User: The target is a Yqey-like protein from an unclassified Bosea.

Target sequence: MDTDPASTLQLRLRADLKVAMRERRAGEISCLRSLIAAIDNAQAVPLGELHQAYVVRQFGDDAVEVPRKALSDAELTGLIDREISDRTAAARELRELGQAERAARLTEEVAVIDRYVSARR

Starting minibinder: SEEEIERRVFIVLSRVAANTAIESIKALLNSEIRKAASEGDEERFKTLSEIYNNVEIIKILLKLLFQALEQ

Backbone model:
Amino acid sequence: MDTDPASTLQLRLRADLKVAMRERRAGEISCLRSLIAAIDNAQAVPLGELHQAYVVRQFGDDAVEVPRKALSDAELTGLIDREISDRTAAARELRELGQAERAARLTEEVAVIDRYVSARR
Amino acid sequence: SEEEIERRVFIVLSRVAANTAIESIKALLNSEIRKAASEGDEERFKTLSEIYNNVEIIKILLKLLFQALEQ
Repeated sequence: MDTDPASTLQLRLRADLKVAMRERRAGEISCLRSLIAAIDNAQAVPLGELHQAYVVRQFGDDAVEVPRKALSDAELTGLIDREISDRTAAARELRELGQAERAARLTEEVAVIDRYVSARR
Repeated sequence: SEEEIERRVFIVLSRVAANTAIESIKALLNSEIRKAASEGDEERFKTLSEIYNNVEIIKILLKLLFQALEQ
């Protein structure tokens, strides 16, 4: 059974999040939650389309499934890259301000997120 | 100056925190909206959808805020 890449990655991310929580890896927990949220948001069906599915249910079908958007490989890579880019820019700005320790924490988050870009190649 | 450095640091950290918080809130709302739709709870669906639209507006305002603060 083939599953789409975003669903496969979500399962891996949620499993890795449980491990990070158990091991109290605070920085990893934060960035994994952010990445999970970004994927969840990208999979969300536009509200107008979701409203139409709700209207169909009102006309007599209790079993109407609420749809999710499939993500292309390019869309998934793009949202992961955005998460990396935001943190990389902030880390650079913090280093320029002499805040090496704060910048290093963001760089560590980038390294965590980057594990998931490499795995998808 | 030390005060100006700390101000700029606070702005950068606030931007990262705001981006993260907005994504988390949107994900929660999307989950709750999908649940309301699947349960046929029209009133909850409409209320949460309105809140979601307002969160999108807040996201735009935060972008404008940080652009103004960072020049």

What is the site like?

Model: It is mostly helical. The binder's first helix runs from a hydrophobic patch around target L94 and L97 past target N41, and its second helix meets target L47 to Y54. All structures and binding effects here, however plausible, are predictions rather than measurements. Each step is compared with the parent, the best design so far.

User: In helix 1, R8 rests on target L97, E23 hydrogen-bonds to target N41, and S24 grazes target A37. Is binding lost with R8K+E23G+S24E?

Model: No, predicted binding improves, and this becomes the parent. K8 keeps its contact, G23 retains a backbone bond to target N41, and E24 forms a salt bridge with target R33. That charge pair may help, but no substitution is isolated.

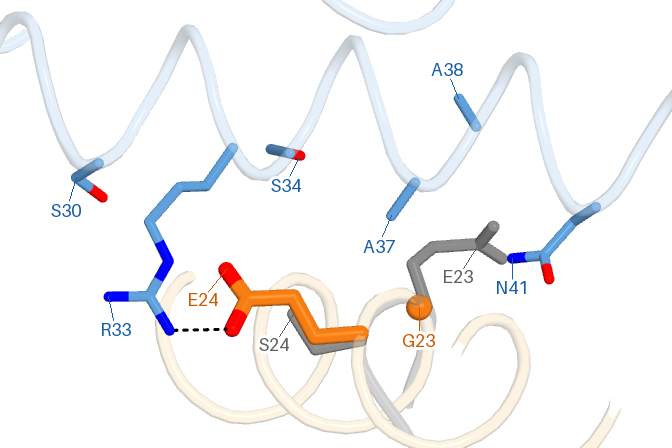
E23G+S24E near target R33 and N41, with old side chains gray, new ones orange and target residues blue. The close-ups each come from a single predicted structure, whose polar contacts are dashed; the text goes by what most predictions agree on, which may be fewer bonds.

User: E42, in helix 2, skims target H51 and Y54. Is E42K likely to hurt?

Model: No, the modelled interaction stays about the same, so the parent stands. K42 only brushes target R57, suggesting neither charge contributes much.

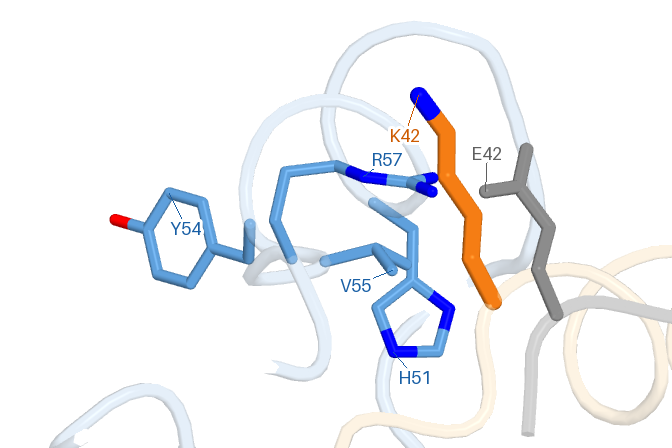
E42K beside target H51, Y54 and R57.

User: K8 touches target L97, N30 meets target N41 and A44, and R34 lies near the like-charged target R68. True or false: K8L+N30D+R34I strengthens binding.

Model: False; predicted binding weakens. L8 keeps its contact, D30 pairs with target R68, and I34 lies against target V66 and R68. However, the binder shifts, and losing N30's hydrogen bond and E24's packing may outweigh those gains.

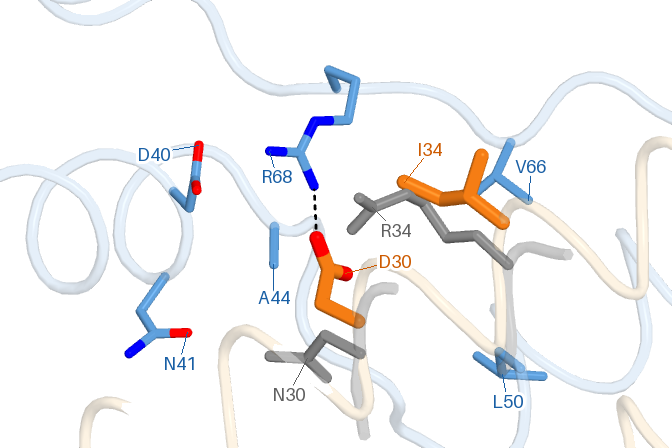
N30D+R34I near target N41, V66 and R68.

User: In helix 1, L13 contacts target L94 and R102, G23's backbone bonds to target N41, and I33 touches target L47. What does L13Q+G23L+I33Y do to affinity?

Model: It leaves predicted affinity about level. L23 adds packing against target S34, A37 and A38, and Y33 keeps its contact, but Q13 loses target L94 and the binder shifts. Gains and losses may cancel.

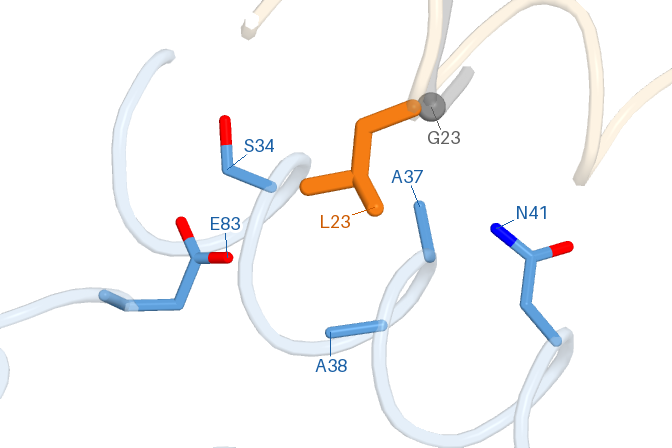
G23L beside target S34, A37 and A38.

User: K8 touches target L97, T20 grazes target S30, S34 and R87, and A27 sits against target A37 while its backbone bonds to target N41. Is binding lost with K8R+T20S+A27G?

Model: Yes, computed binding declines. R8 keeps its contact and S20 remains marginal, while G27 loses both of alanine's interactions. Glycine also favors helices less, making it a plausible but unproven cause.

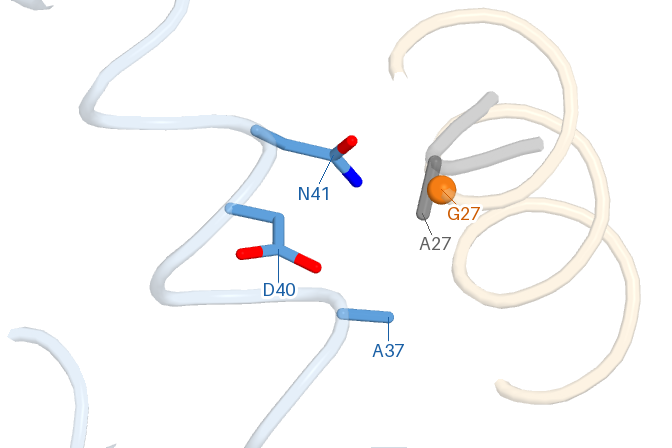
A27G near target A37, D40 and N41.

User: T20 hardly reaches target S30, S34 and R87. Is T20K likely to hurt?

Model: No, it is predicted to help, and it joins the parent. K20 hydrogen-bonds to target S30 and forms a salt bridge with target E109. Lysine's reach to these partners apparently outweighs repulsion from target R87.

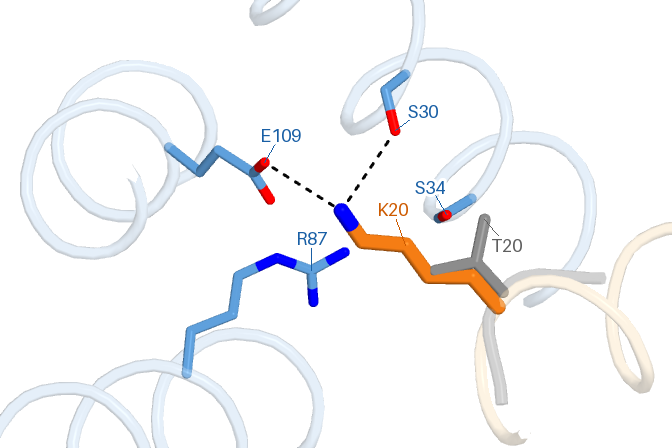
T20K among target S30, R87 and E109.

User: K8 touches target L97, V12 nestles against target A90, E93 and L94, and G23's backbone bonds to target N41. True or false: K8W+V12M+G23T strengthens binding.

Model: False; predicted binding is far weaker. T23 adds packing, but W8 scarcely meets target L97 and M12 keeps only target E93. Binder R15's salt bridge and K20's hydrogen bond also disappear. Poor fit at the hydrophobic patch seems likely, though no single substitution can be blamed.

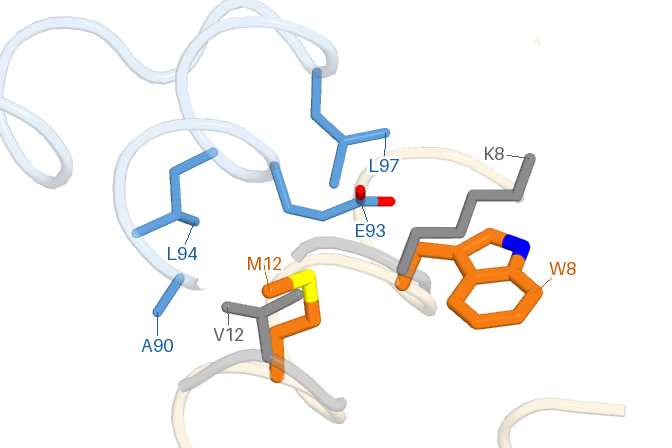
K8W+V12M near target A90, E93, L94 and L97.

User: I5 touches target L97, binder A37 skims target Y54, R57 and V66, and Y52 meets target L47. What does I5K+A37F+Y52K do to affinity?

Model: Expected affinity hardly moves. Both lysines keep the old contacts, probably through their hydrocarbon stems. F37 packs broadly, including against target L50, Y54 and V66, yet the added contact brings no net gain.

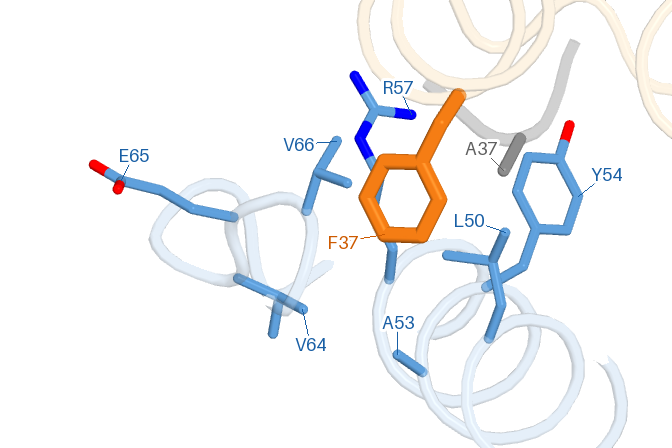
A37F among target L50, Y54, R57 and V66.

User: Loop residue G40 and nearby E42 now hydrogen-bond to target Y54, and F45 rests on target L50 and H51. Is binding lost with G40N+E42L+F45Y?

Model: No, it is preserved in the prediction. N40 bonds to the target backbone at G60 and D61, while L42 and Y45 meet target V56 and F59. This region seems to accept alternative arrangements.

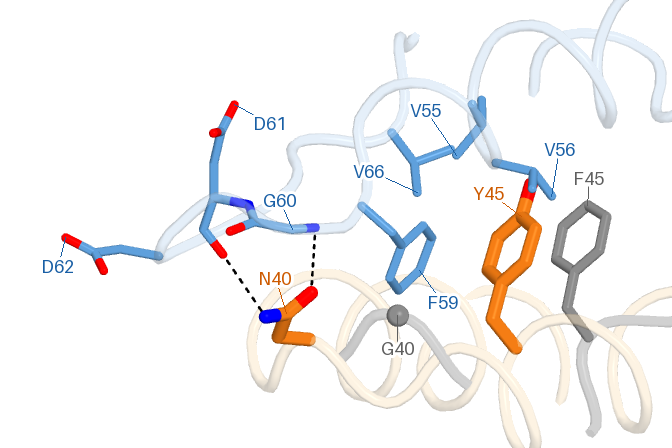
G40N+F45Y near target V56, F59, G60 and D61.

User: Binder A37, late in helix 1, only brushes target Y54, R57 and V66. Is A37F alone likely to hurt?

Model: No, modelled binding stays similar, and alanine is retained. F37 lies against target L50, A53, Y54 and V66. The contacts don't explain why this earns nothing.

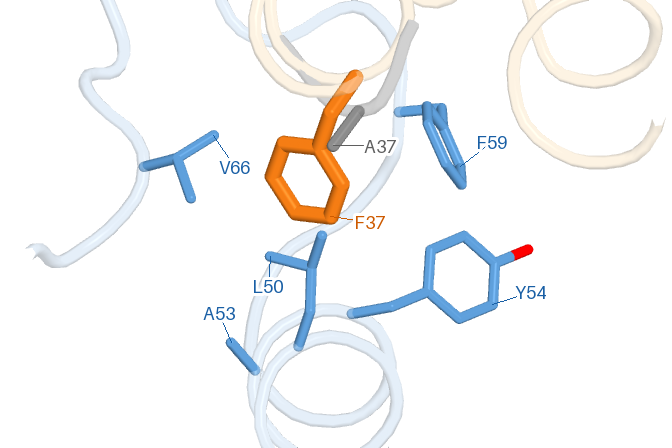
A37F beside target L50, A53, Y54 and V66.

User: K20 engages target S30 and E109. True or false: K20H strengthens binding.

Model: False; predicted binding weakens. H20 merely grazes target S30 and S34. Shorter and mostly uncharged, histidine seems unable to replace lysine's hydrogen bond and salt bridge.

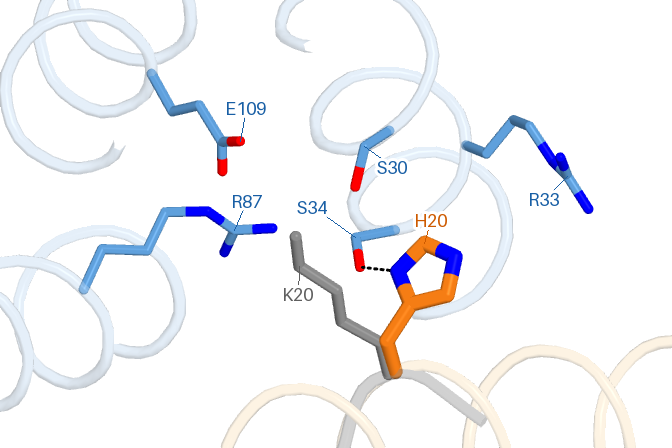
K20H near target S30, S34 and E109.

User: V9 contacts target L97 and Q99, binder A37 skims target Y54, R57 and V66, and G40's backbone bonds to target Y54. What does V9H+A37W+G40L do to affinity?

Model: It reduces predicted affinity. W37 packs widely and bonds to target L50's backbone, and L40 trades its hydrogen bond for packing, while H9 loses target L97. Thinner cover of the hydrophobic patch or loss of the flexible loop glycine could be responsible.

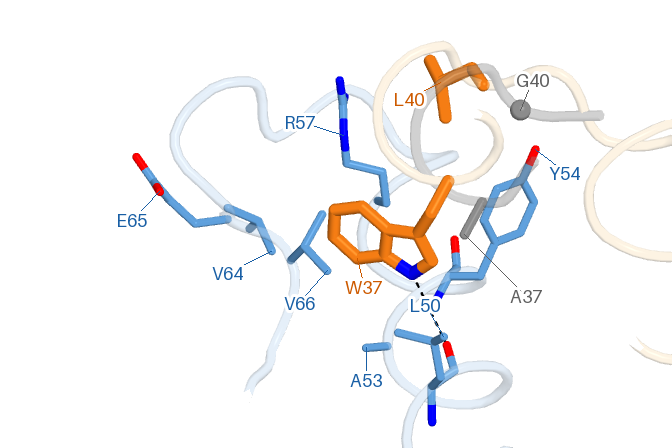
A37W+G40L near target L50, Y54 and R57.

User: E42 leans on target Y54 and hydrogen-bonds to it. Is binding lost with E42A?

Model: No, computed binding holds. A42 still touches target Y54, so the hydrogen bond appears dispensable.

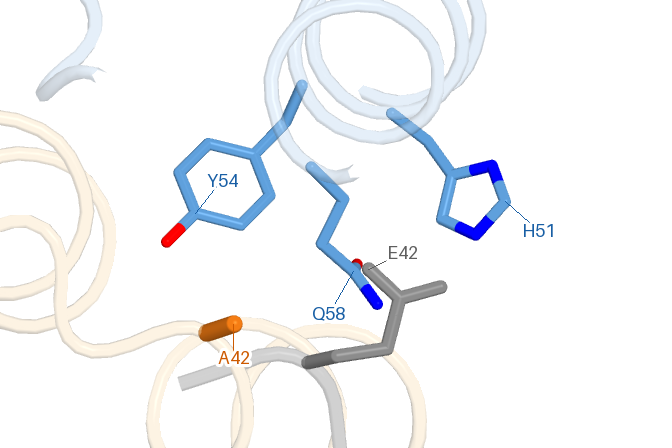
E42A beside target H51, Y54 and Q58.

User: R34 lies against target V66 and the positive R68. Is R34E likely to hurt?

Model: No, the predicted interaction is much the same. E34 keeps target V66 but forms no salt bridge with target R68, which may be why reversing the charge gains nothing.

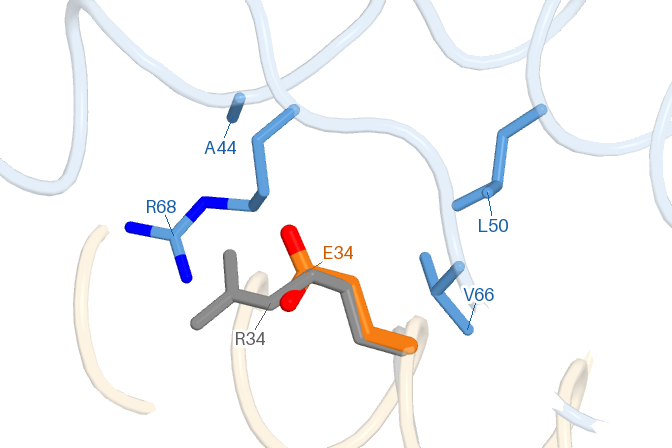
R34E near target V66 and R68.

User: The parent still has R34 against target V66 and R68. True or false: R34L strengthens binding.

Model: False; modelled binding is essentially unchanged. L34 also touches target V66, suggesting that arginine's repulsion costs little.

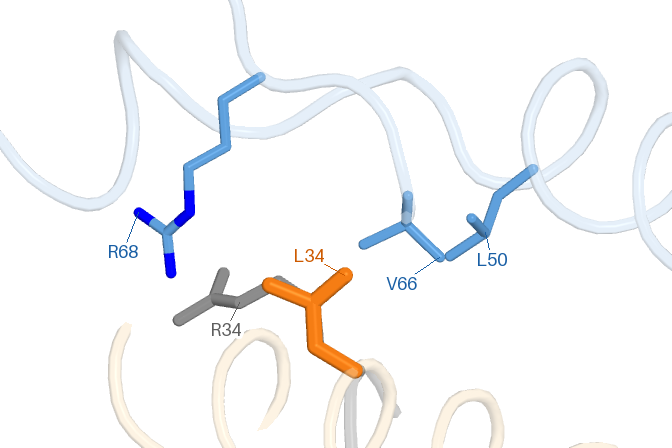
R34L near target L50, V66 and R68.

User: V12 fits against target A90, E93 and L94. What does V12R do to affinity?

Model: It sharply reduces predicted affinity. R12 gains a salt bridge with target E93 but loses target A90 and L94, as M12 does. This spot apparently needs compact hydrophobic packing, which a charge pair cannot replace.

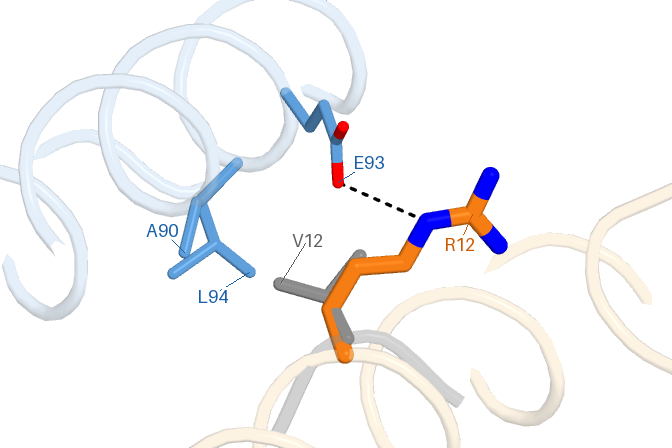
V12R among target A90, E93 and L94.

User: In this parent, E42 packs against target Y54 and hydrogen-bonds to it. Is binding lost with E42K here?

Model: No, it is predicted to be preserved. K42 touches target Y54 and makes a backbone hydrogen bond to it, while neighboring contacts rearrange. Charge again seems unimportant here.

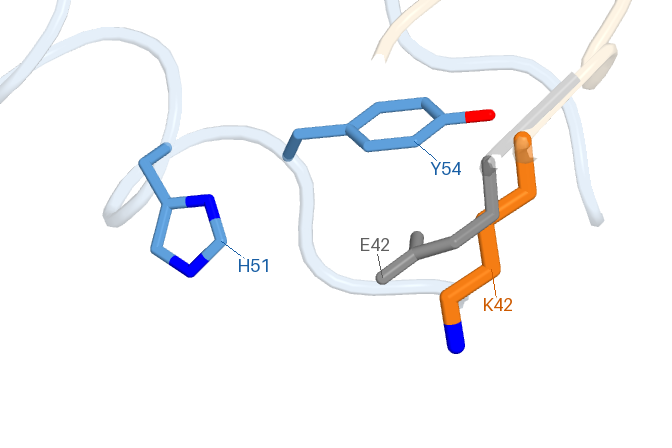
E42K beside target H51 and Y54.

User: L13 contacts target L94 and R102, K20 engages target S30 and E109, and S49 in helix 2 grazes target L47. Is L13T+K20R+S49K likely to hurt?

Model: Yes, it is expected to weaken binding. R20 keeps lysine's partners and K49 reaches target L47, but T13 nearly loses both its contacts and E24 stops packing against target R33. The smaller T13 is a reasonable suspect, though not isolated.

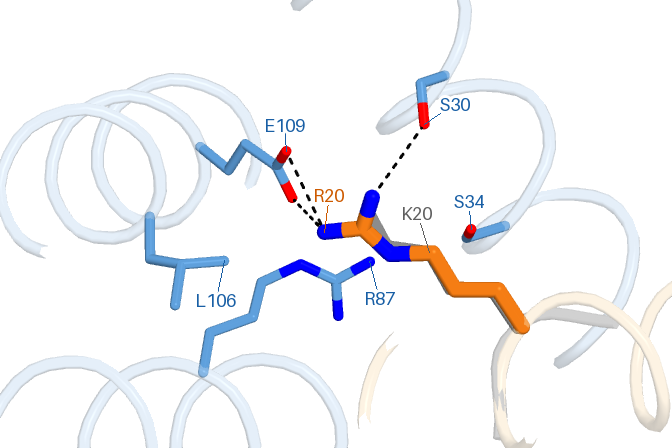
K20R near target S30, R87 and E109.

User: Which design comes out best?

Model: The one carrying R8K+T20K+E23G+S24E, which is predicted to bind better than the start and has a confidently modelled interface.

Final sequence: SEEEIERKVFIVLSRVAANKAIGEIKALLNSEIRKAASEGDEERFKTLSEIYNNVEIIKILLKLLFQALEQ

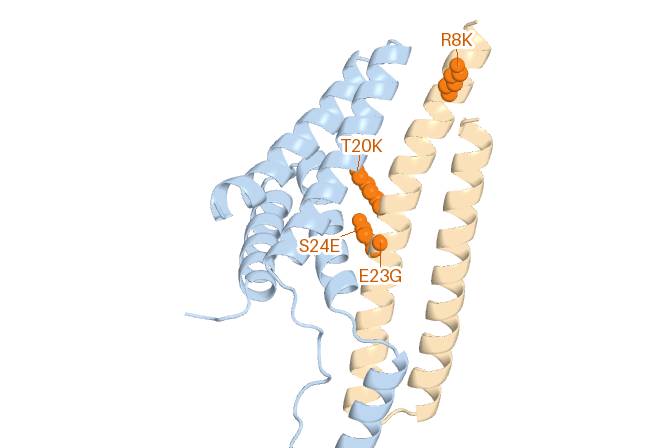
The final complex, with target pale blue, binder pale orange and substituted side chains as orange spheres.

User: What does this target want from a binder?

Model: The predictions favor an interface carried by helix 1. The clearest preferences are compact, hydrophobic V12 against target A90, E93 and L94, and a long, positive side chain such as K20 reaching target S30 and E109.

Combined substitutions suggest, less firmly, keeping V9 and L13 on the hydrophobic patch, acidic E24 beside target R33, and small A27 and polar N30 by target N41. Binder positions 34 and 42 tolerate varied charge, and extra bulk at 37 brings no predicted benefit. Above all, the predictions favor avoiding long side chains at 12 and short ones at 20.